Substitutions in a nanobody directed at a DUF3006 domain

A phenylalanine on a helix of the target, a DUF3006 domain-containing protein from Tissierellales, marks the site where CDR1 and CDR3 of the starting nanobody meet it. All structures and binding outcomes described here are inferred by computation, not observed in experiments.

Target sequence: MIGIIDRIEENIAMIEIDGEMVPTEIHKLPKGVKEGDVLEEKNGKFKILPKKTKERKKYMDNLFKELSGQRDK

Starting nanobody: QVQLQESGGGLVQPGGSLRLSCTASESISSLKLMGWYRQISGKERELVARIYIDDDDTDYSDSVKGRFTITRDNTKNTVYLQMNSLKRGDTAVYYCNAIDFTALSVEQIWGQGTQVTVSS

Predicted structure:
Amino acid sequence: MIGIIDRIEENIAMIEIDGEMVPTEIHKLPKGVKEGDVLEEKNGKFKILPKKTKERKKYMDNLFKELSGQRDK
Amino acid sequence: QVQLQESGGGLVQPGGSLRLSCTASESISSLKLMGWYRQISGKERELVARIYIDDDDTDYSDSVKGRFTITRDNTKNTVYLQMNSLKRGDTAVYYCNAIDFTALSVEQIWGQGTQVTVSS
């Protein structure tokens, strides 16, 4: 299953999986996880998907530039 | 969802000053960008000033540079617009704006507006 880390609060990462927020203890996640990382979950184990993480980060940055960089035209 | 509430609008004479406040219903430290737009009667909403929450970088429209200053106070979840040397052309409804940028979404949020009237 594919998940996205929404936020990390002390010992808990909030991961969105299929539209649901799933709280997960950080020690169960790969070392060095960050907000916005795309993860694959398989049999209770998580791994970072670096290519998908990069693609998503670029997509989100572009959306922000569109909203913040445009004046009323 | 974050909600924004403006205050501080009112009637002021040309050359006067007002300070607008915009308070968020949640911490502004998680927002990416906050700012002020205005709508002059009969015109489109236009940028006045904005501030990037992570580094305090600011942008001002040419029409307000040197007269208006945007600042923030994270402990009060508030952004301020200090408006000095007000002119009749500054009469407008002033709207607070924020961009909430999360890992999951980018969302633009508007306040309901506060009227500023510059008249002798």

Residues are numbered sequentially along each chain, not by an antibody scheme. The phenylalanine is target F64, contacted by binder K32 and L33 in CDR1 and by I99 and V106 in CDR3. Binder F101 rests on M60 of the same helix, while L104 reaches the target's strand residues I4, D6 and E16. In CDR2, R50 hydrogen-bonds to the backbone of target S68. Each round makes substitutions in the incumbent, the best design so far, and is compared with it.

Round 1. With Y52->W in CDR2 and F101->R and L104->S in CDR3, the modelled interaction gets stronger. Binder Y52 only grazes target F64, whereas the larger W52 lies against F64, S68, R71 and K73. Binder R101 keeps the contact with target M60, adds F64 and forms a salt bridge with D61. Binder S104 retains the leucine's contacts and its backbone hydrogen bond to target R56, and adds hydrogen bonds to D6 and E16. Binder T102 also gains a hydrogen bond to target D6. Polar groups plausibly suit these carboxylates better than hydrocarbon does, but the credit cannot be divided. All three substitutions are carried forward.

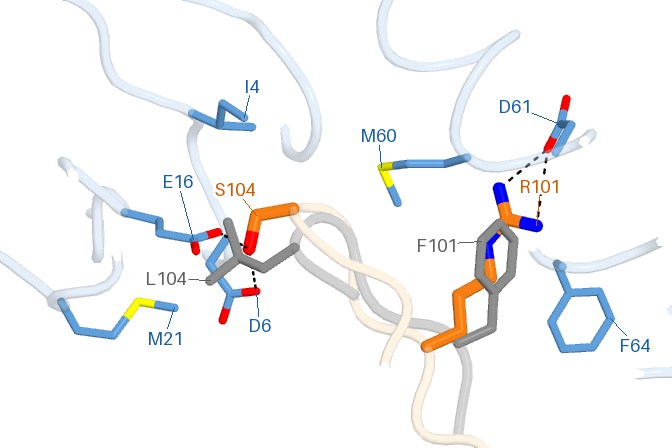
L104->S and F101->R near target I4, D6, E16, M60, D61 and F64, with old side chains in gray, new ones in orange and target residues in blue. The close-ups each come from a single predicted structure, whose polar contacts are dashed; some don't hold up in repeat predictions, and the text doesn't count them.

Round 2. S105->D, in CDR3, is computed to be favorable. The binder's serine makes only glancing contact with target E16, R56 and M60, while the aspartate forms a salt bridge with R56. That pairing appears to outweigh both the nearby negative charge of target E16 and the loss of a bridge between binder D57 and target K73. D105 joins the incumbent.

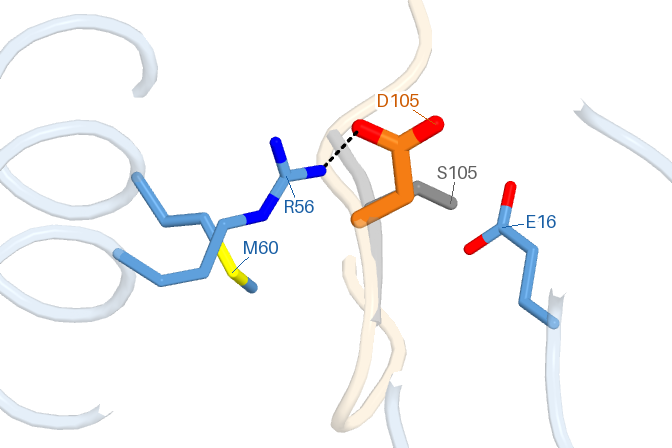
S105->D beside target E16, R56 and M60.

Round 3. L33->H in CDR1 and D100->R in CDR3 together strengthen the modelled interaction. Binder H33 sits against target S68 as the leucine does, but its ring also hydrogen-bonds to the serine. The bridge from binder D57 to target K73 returns. Neither residue at binder position 100 holds a steady contact with the target, so the new hydrogen bond is the more visible explanation, although an indirect effect of the charge reversal remains possible. Both substitutions are retained.

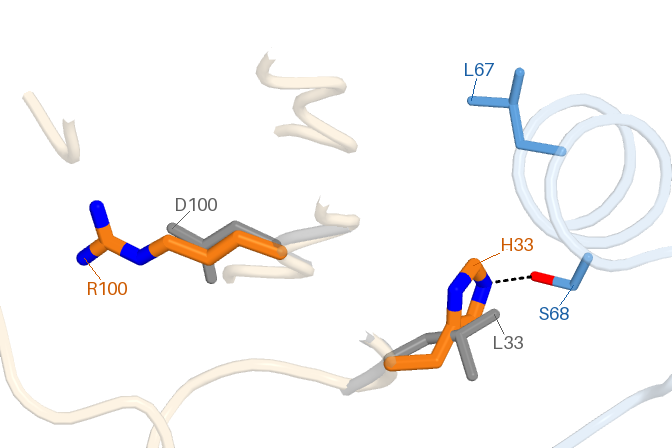
L33->H and D100->R, shown with target L67 and S68.

Round 4. The CDR3 pair R101->Q and D105->S makes the modelled interaction weaker. Binder Q101 still touches target F64 but loses M60 and the salt bridge with D61, and S105 gives up the bridge to target R56. New bridges from binder D54 and D55 to target R71 do not make up the difference. Round 2 already shows a preference for aspartate over serine at 105, while the glutamine's share is uncertain. The incumbent stands.

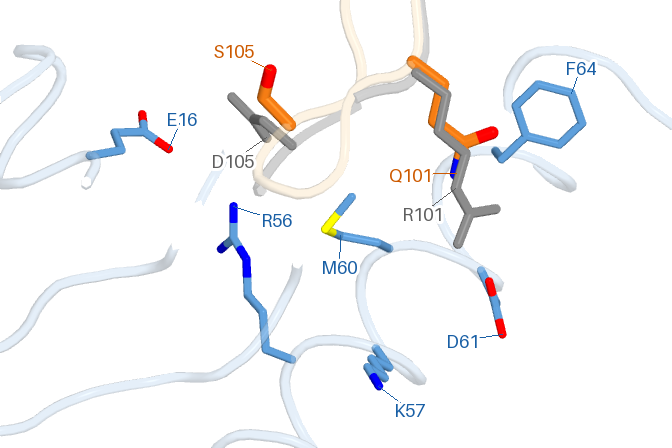
R101->Q and D105->S among target E16, R56, M60, D61 and F64.

Round 5. Restoring two starting residues, W52->Y in CDR2 and S104->L in CDR3, is computed to be unfavorable. Of the tryptophan's target partners, the smaller tyrosine keeps only K73. Binder L104 fills the same spot as the serine but cannot offer side-chain hydrogen bonds to target D6 and E16, and binder T102 loses its own bond to D6. Either reversal could account for the decline, and neither is kept.

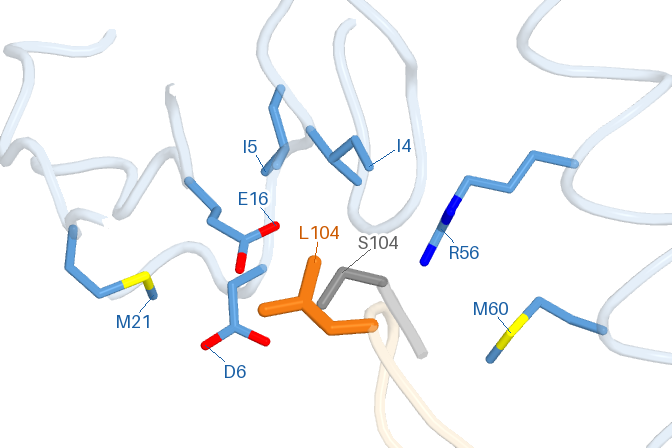
S104->L next to target I4, D6, E16 and R56.

Round 6. When D55->E in CDR2 is combined with S104->G and Q108->S in CDR3, the modelled interaction gets much weaker. Binder E55 keeps the aspartate's charge but loses its salt bridge with target K73, suggesting that length matters too. Without a side chain, binder G104 retains only the backbone hydrogen bond to target R56, giving up I4, D6 and E16. Binder S108 still touches target L67, so the other two substitutions are the likelier causes. The variant is dropped.

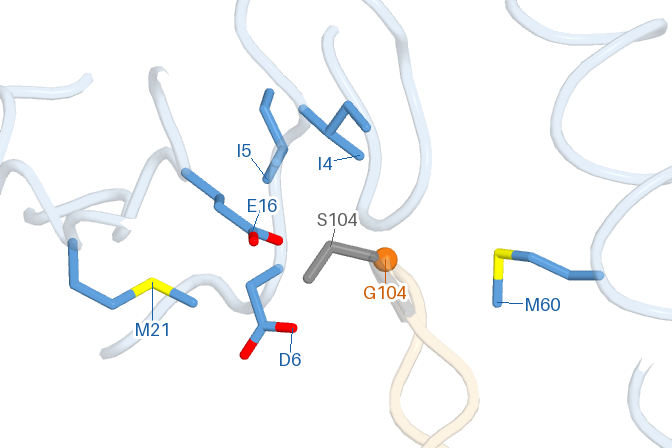
S104->G, with target I4, D6 and E16 nearby.

Round 7. R101->M and S104->M, both in CDR3, are computed to be strongly unfavorable. Binder M101 stays against target M60 and F64, and M104 against I4, D6 and E16. What disappears is the salt bridge to target D61 and the hydrogen bonds to D6 and E16, along with binder W52's contacts with target S68 and K73. Covering these patches with nonpolar side chains seems insufficient when their carboxylates lose polar partners. The incumbent is unchanged.

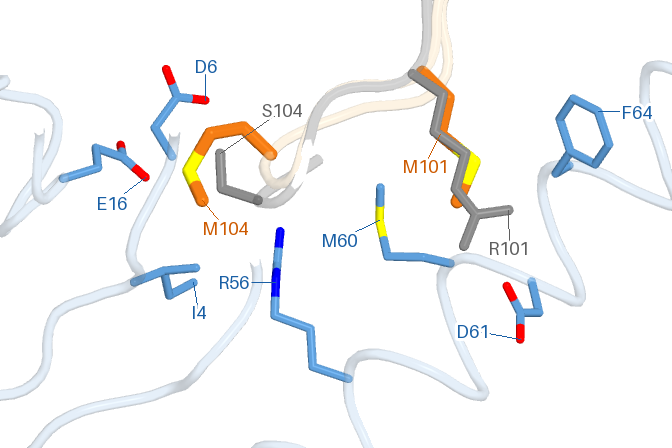
S104->M and R101->M facing target I4, D6, E16, M60, D61 and F64.

Round 8. I99->R alone, in CDR3, greatly weakens the modelled interaction. The binder's isoleucine rests on the hydrophobic target residues F64 and L67, whereas the arginine variant cannot be placed on the target with confidence. There are thus no new contacts to interpret, but a long, charged side chain probably fits this nonpolar patch poorly. The substitution is rejected.

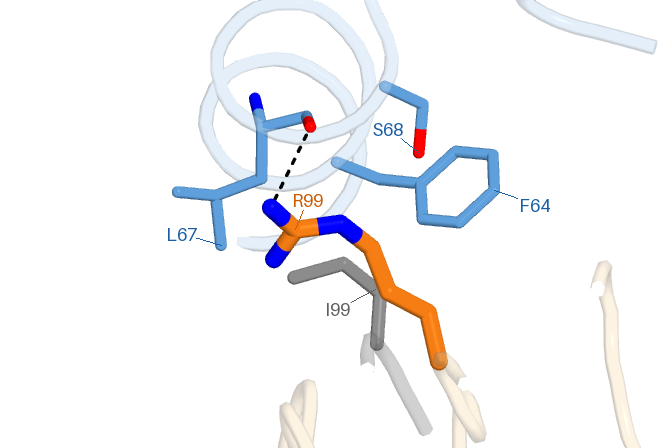
I99->R by target F64, L67 and S68.

Round 9. The modelled interaction gets stronger with D54->T in CDR2 and I99->V in CDR3. Valine is one carbon smaller than isoleucine, remains nonpolar and branched, and preserves the contacts with target F64 and L67. Binder position 54 has no lasting contact with the target before or after. The contacts do not explain the gain or show which substitution supplies it. Both pass into the incumbent.

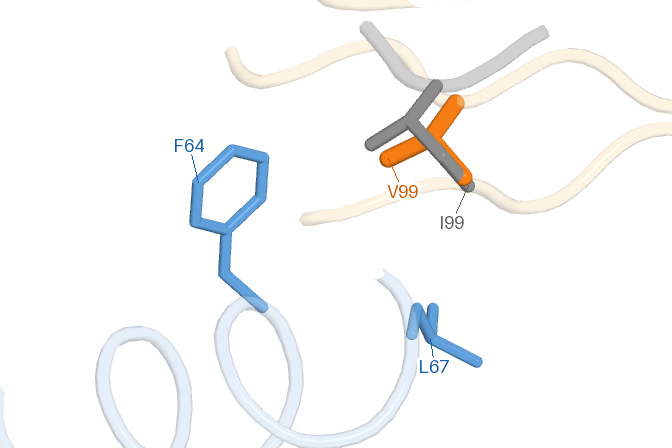
I99->V against target F64 and L67.

Round 10. R50->E in CDR2 with S104->R in CDR3 is computed to be highly unfavorable. Binder R50 lies against target S68, but E50 merely brushes S68 and G69. Binder R104 forms salt bridges with target D6 and E16 and reaches M21, yet binder T102 and A103 lose their contacts with D6, and H33 loses its hydrogen bond to target S68. The bulky arginine may displace its neighbors, or the charge reversal at 50 may be responsible. Added salt bridges do not guarantee a better design, and this one is discarded.

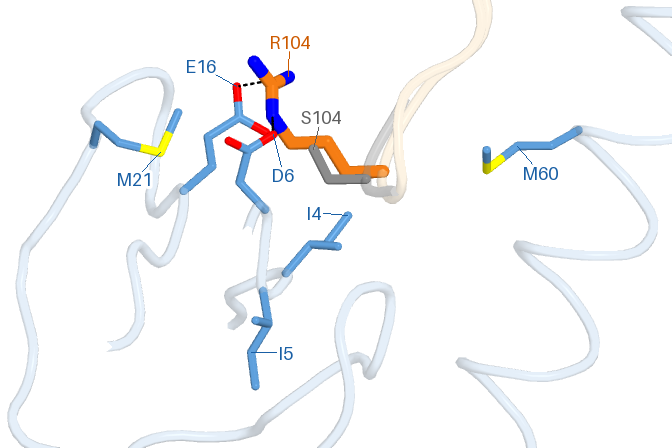
S104->R alongside target I4, D6, E16 and M21.

Round 11. D57->W in CDR2 and R101->A in CDR3 leave the modelled interaction far weaker. In the incumbent, binder D57 forms salt bridges with R71 and K73 in the target's C-terminal loop, and binder R101 forms one with target D61. Neither replacement can pair charges, and alanine also lacks the reach to cover target M60 and F64. No reliable binding geometry emerges, so this reasoning rests on the incumbent's contacts. Neither substitution is adopted.

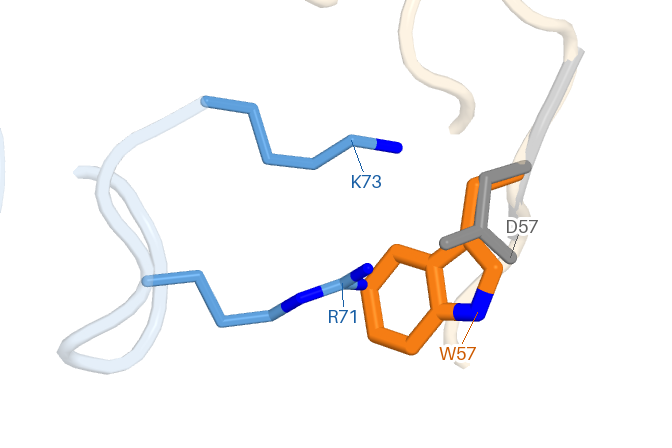
D57->W near target R71 and K73, with the variant overlaid on the earlier design's pose.

Round 12. A much weaker modelled interaction follows D59->S in CDR2 with R101->N and Q108->L in CDR3. The substitutions remove the charges that pair binder D59 with target R71 and binder R101 with target D61, and they replace the glutamine that touches target L67. Leucine might be expected to suit that neighbor, but the variant's position on the target is too uncertain to tell. The incumbent remains.

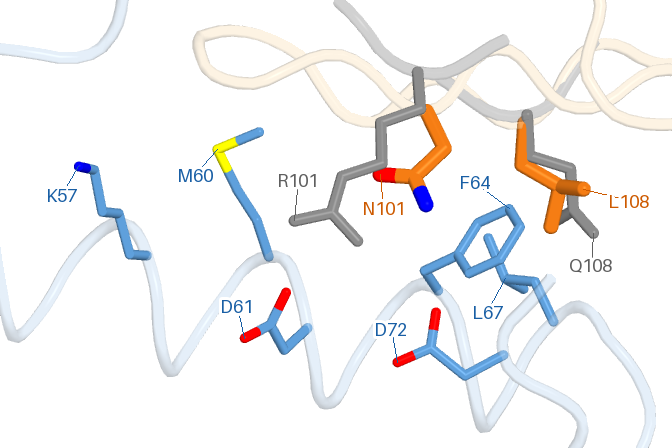
R101->N and Q108->L with target M60, D61, F64 and L67, the variant superposed on the earlier design's pose.

Round 13. R50->H in CDR2 and D105->L in CDR3 are computed to be unfavorable. The shorter H50 hardly reaches target S68. Binder L105 trades the salt bridge with target R56 for marginal contacts with M21, R56 and M60. It also removes the like charge beside target E16, so, as in round 2, the bridge seems worth that repulsion, although position 50 may share the blame. The pair is not carried forward.

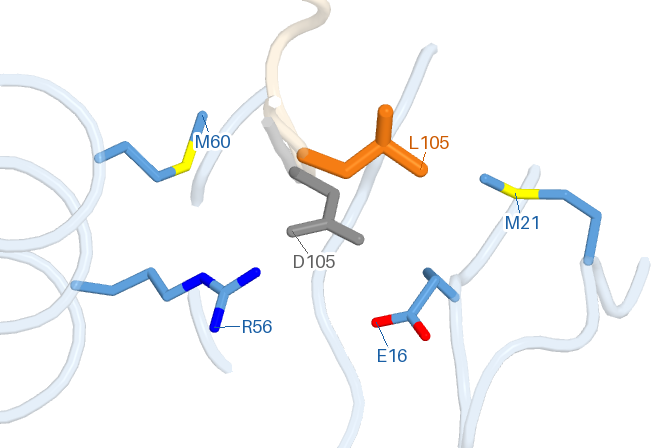
D105->L amid target E16, M21, R56 and M60.

Round 14. With V99->S and S104->N in CDR3, the modelled interaction weakens sharply. The first substitution replaces the binder's nonpolar contact for target F64 and L67 with a small polar group. The second keeps the ability to hydrogen-bond but adds bulk where the serine meets target D6 and E16. Either could be disruptive, and without a dependable model of the complex they cannot be told apart. Both are set aside.

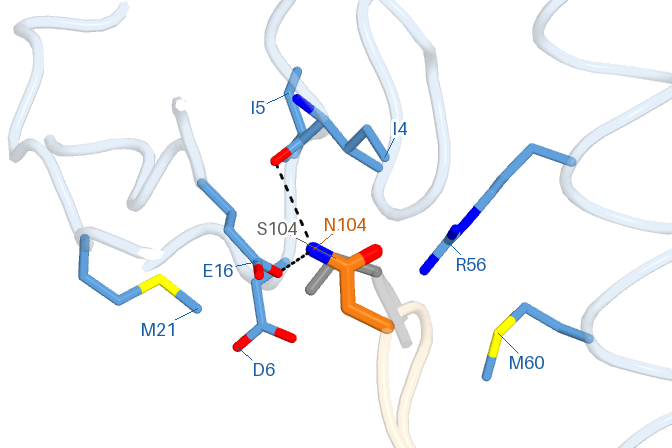
S104->N close to target I4, D6, E16 and R56.

Round 15. D57->N in CDR2, together with R101->L and V106->Y in CDR3, is computed to be very unfavorable. As in round 11, the binder loses the charges that face target R71, K73 and D61. Tyrosine may also be too large for the place that binder V106 occupies against target M60, L63 and F64. The variant settles into no trustworthy arrangement, leaving these explanations tentative, and the incumbent holds.

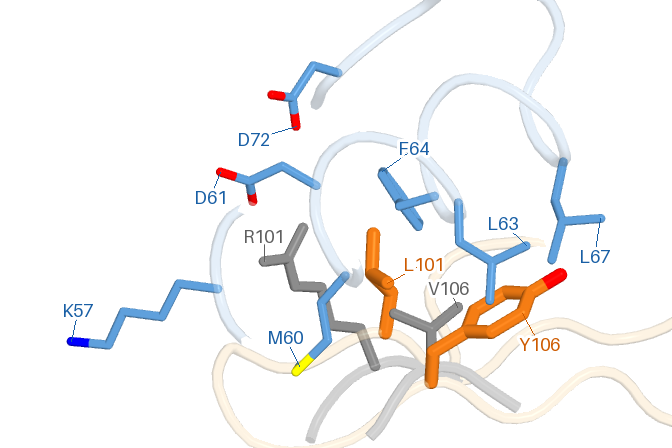
R101->L and V106->Y around target M60, D61, L63 and F64, the variant laid over the earlier design's pose.

Round 16. D57->F in CDR2 plus V106->I in CDR3 gives a weaker modelled interaction. Binder I106 touches the same target residues as the valine, M60, L63 and F64. Binder F57 rests against target R71 but forfeits the salt bridges to R71 and K73. Binder D59 also loses its bridge to R71, while D55 gains one. The thinner network of charge pairs is the likelier cause, though the isoleucine is not tested alone. The variant is not kept.

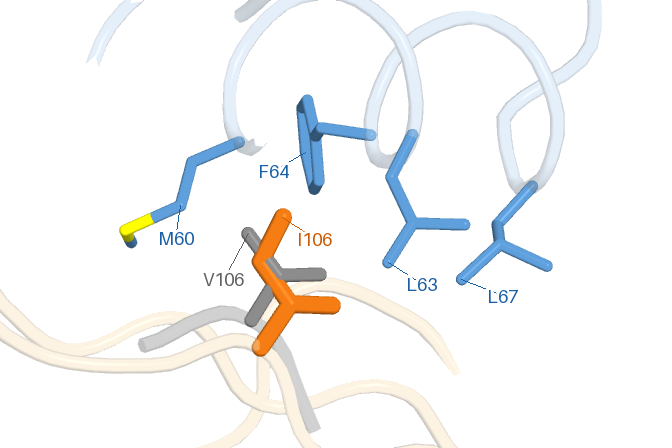
V106->I against target M60, L63, F64 and L67.

Round 17. R101->Q and S104->L, both in CDR3, make the modelled interaction much weaker. Binder Q101 keeps only target F64, losing M60 and the bridge to D61. Binder L104 preserves the packing but not the hydrogen bonds to target D6 and E16, and binder W52 loses touch with target S68 and K73. The pattern resembles round 7, again suggesting that both acidic patches need polar partners. The incumbent stays.

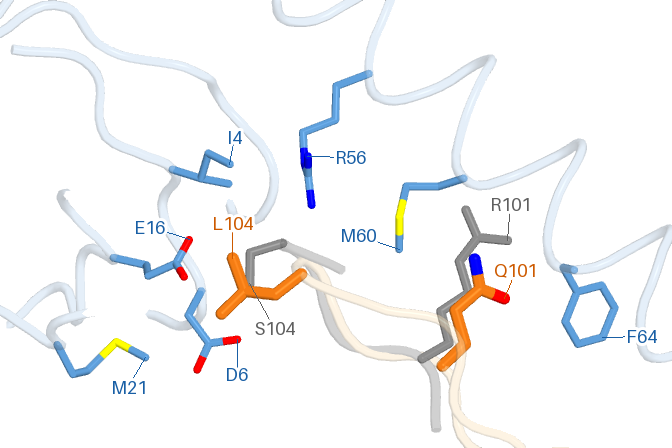
S104->L and R101->Q with target I4, D6, E16, R56, M60 and F64.

The best design overall comes from round 9 and carries L33->H, Y52->W, D54->T, I99->V, D100->R, F101->R, L104->S and S105->D. Its modelled interaction is far stronger than that of the starting nanobody, and its interface is predicted with confidence.

Final nanobody: QVQLQESGGGLVQPGGSLRLSCTASESISSLKHMGWYRQISGKERELVARIWITDDDTDYSDSVKGRFTITRDNTKNTVYLQMNSLKRGDTAVYYCNAVRRTASDVEQIWGQGTQVTVSS

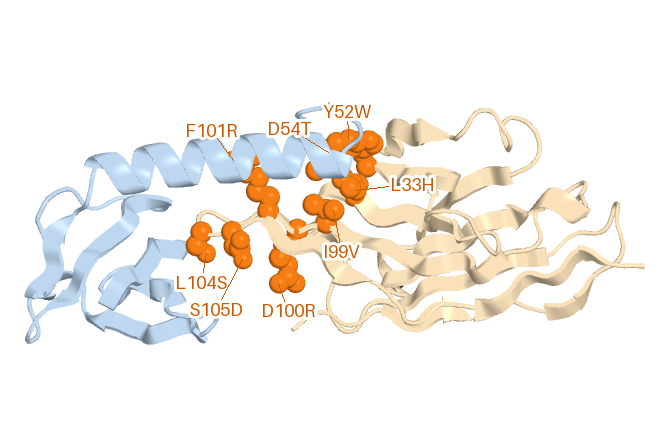
The whole final complex, with the target in pale blue, the binder in pale orange and side chains that differ from the start as orange spheres.

For this target, the predictions favor a hydrophobic center surrounded by matched polar groups. The target's helical face of M60, L63, F64 and L67 takes compact nonpolar side chains at binder positions 99 and 106, with valine at both in the best design. A broad aromatic residue, binder W52, spans from target F64 to the C-terminal loop, and binder H33 and R50 meet target S68.

Around that center, the predictions favor arginine at binder 101 for target D61, aspartate at 105 for target R56, and a small hydroxyl side chain, serine, at 104 for target D6 and E16. Aspartates at binder 55, 57 and 59 complement target R71 and K73. Only the preference for aspartate over serine at 105 and the penalty for arginine at 99 rest on single substitutions, and the rest is inferred from combinations. On that evidence, the predictions argue against charged or polar residues at 99, larger side chains or glycine at 104, and removing the charges at 57, 101 and 105.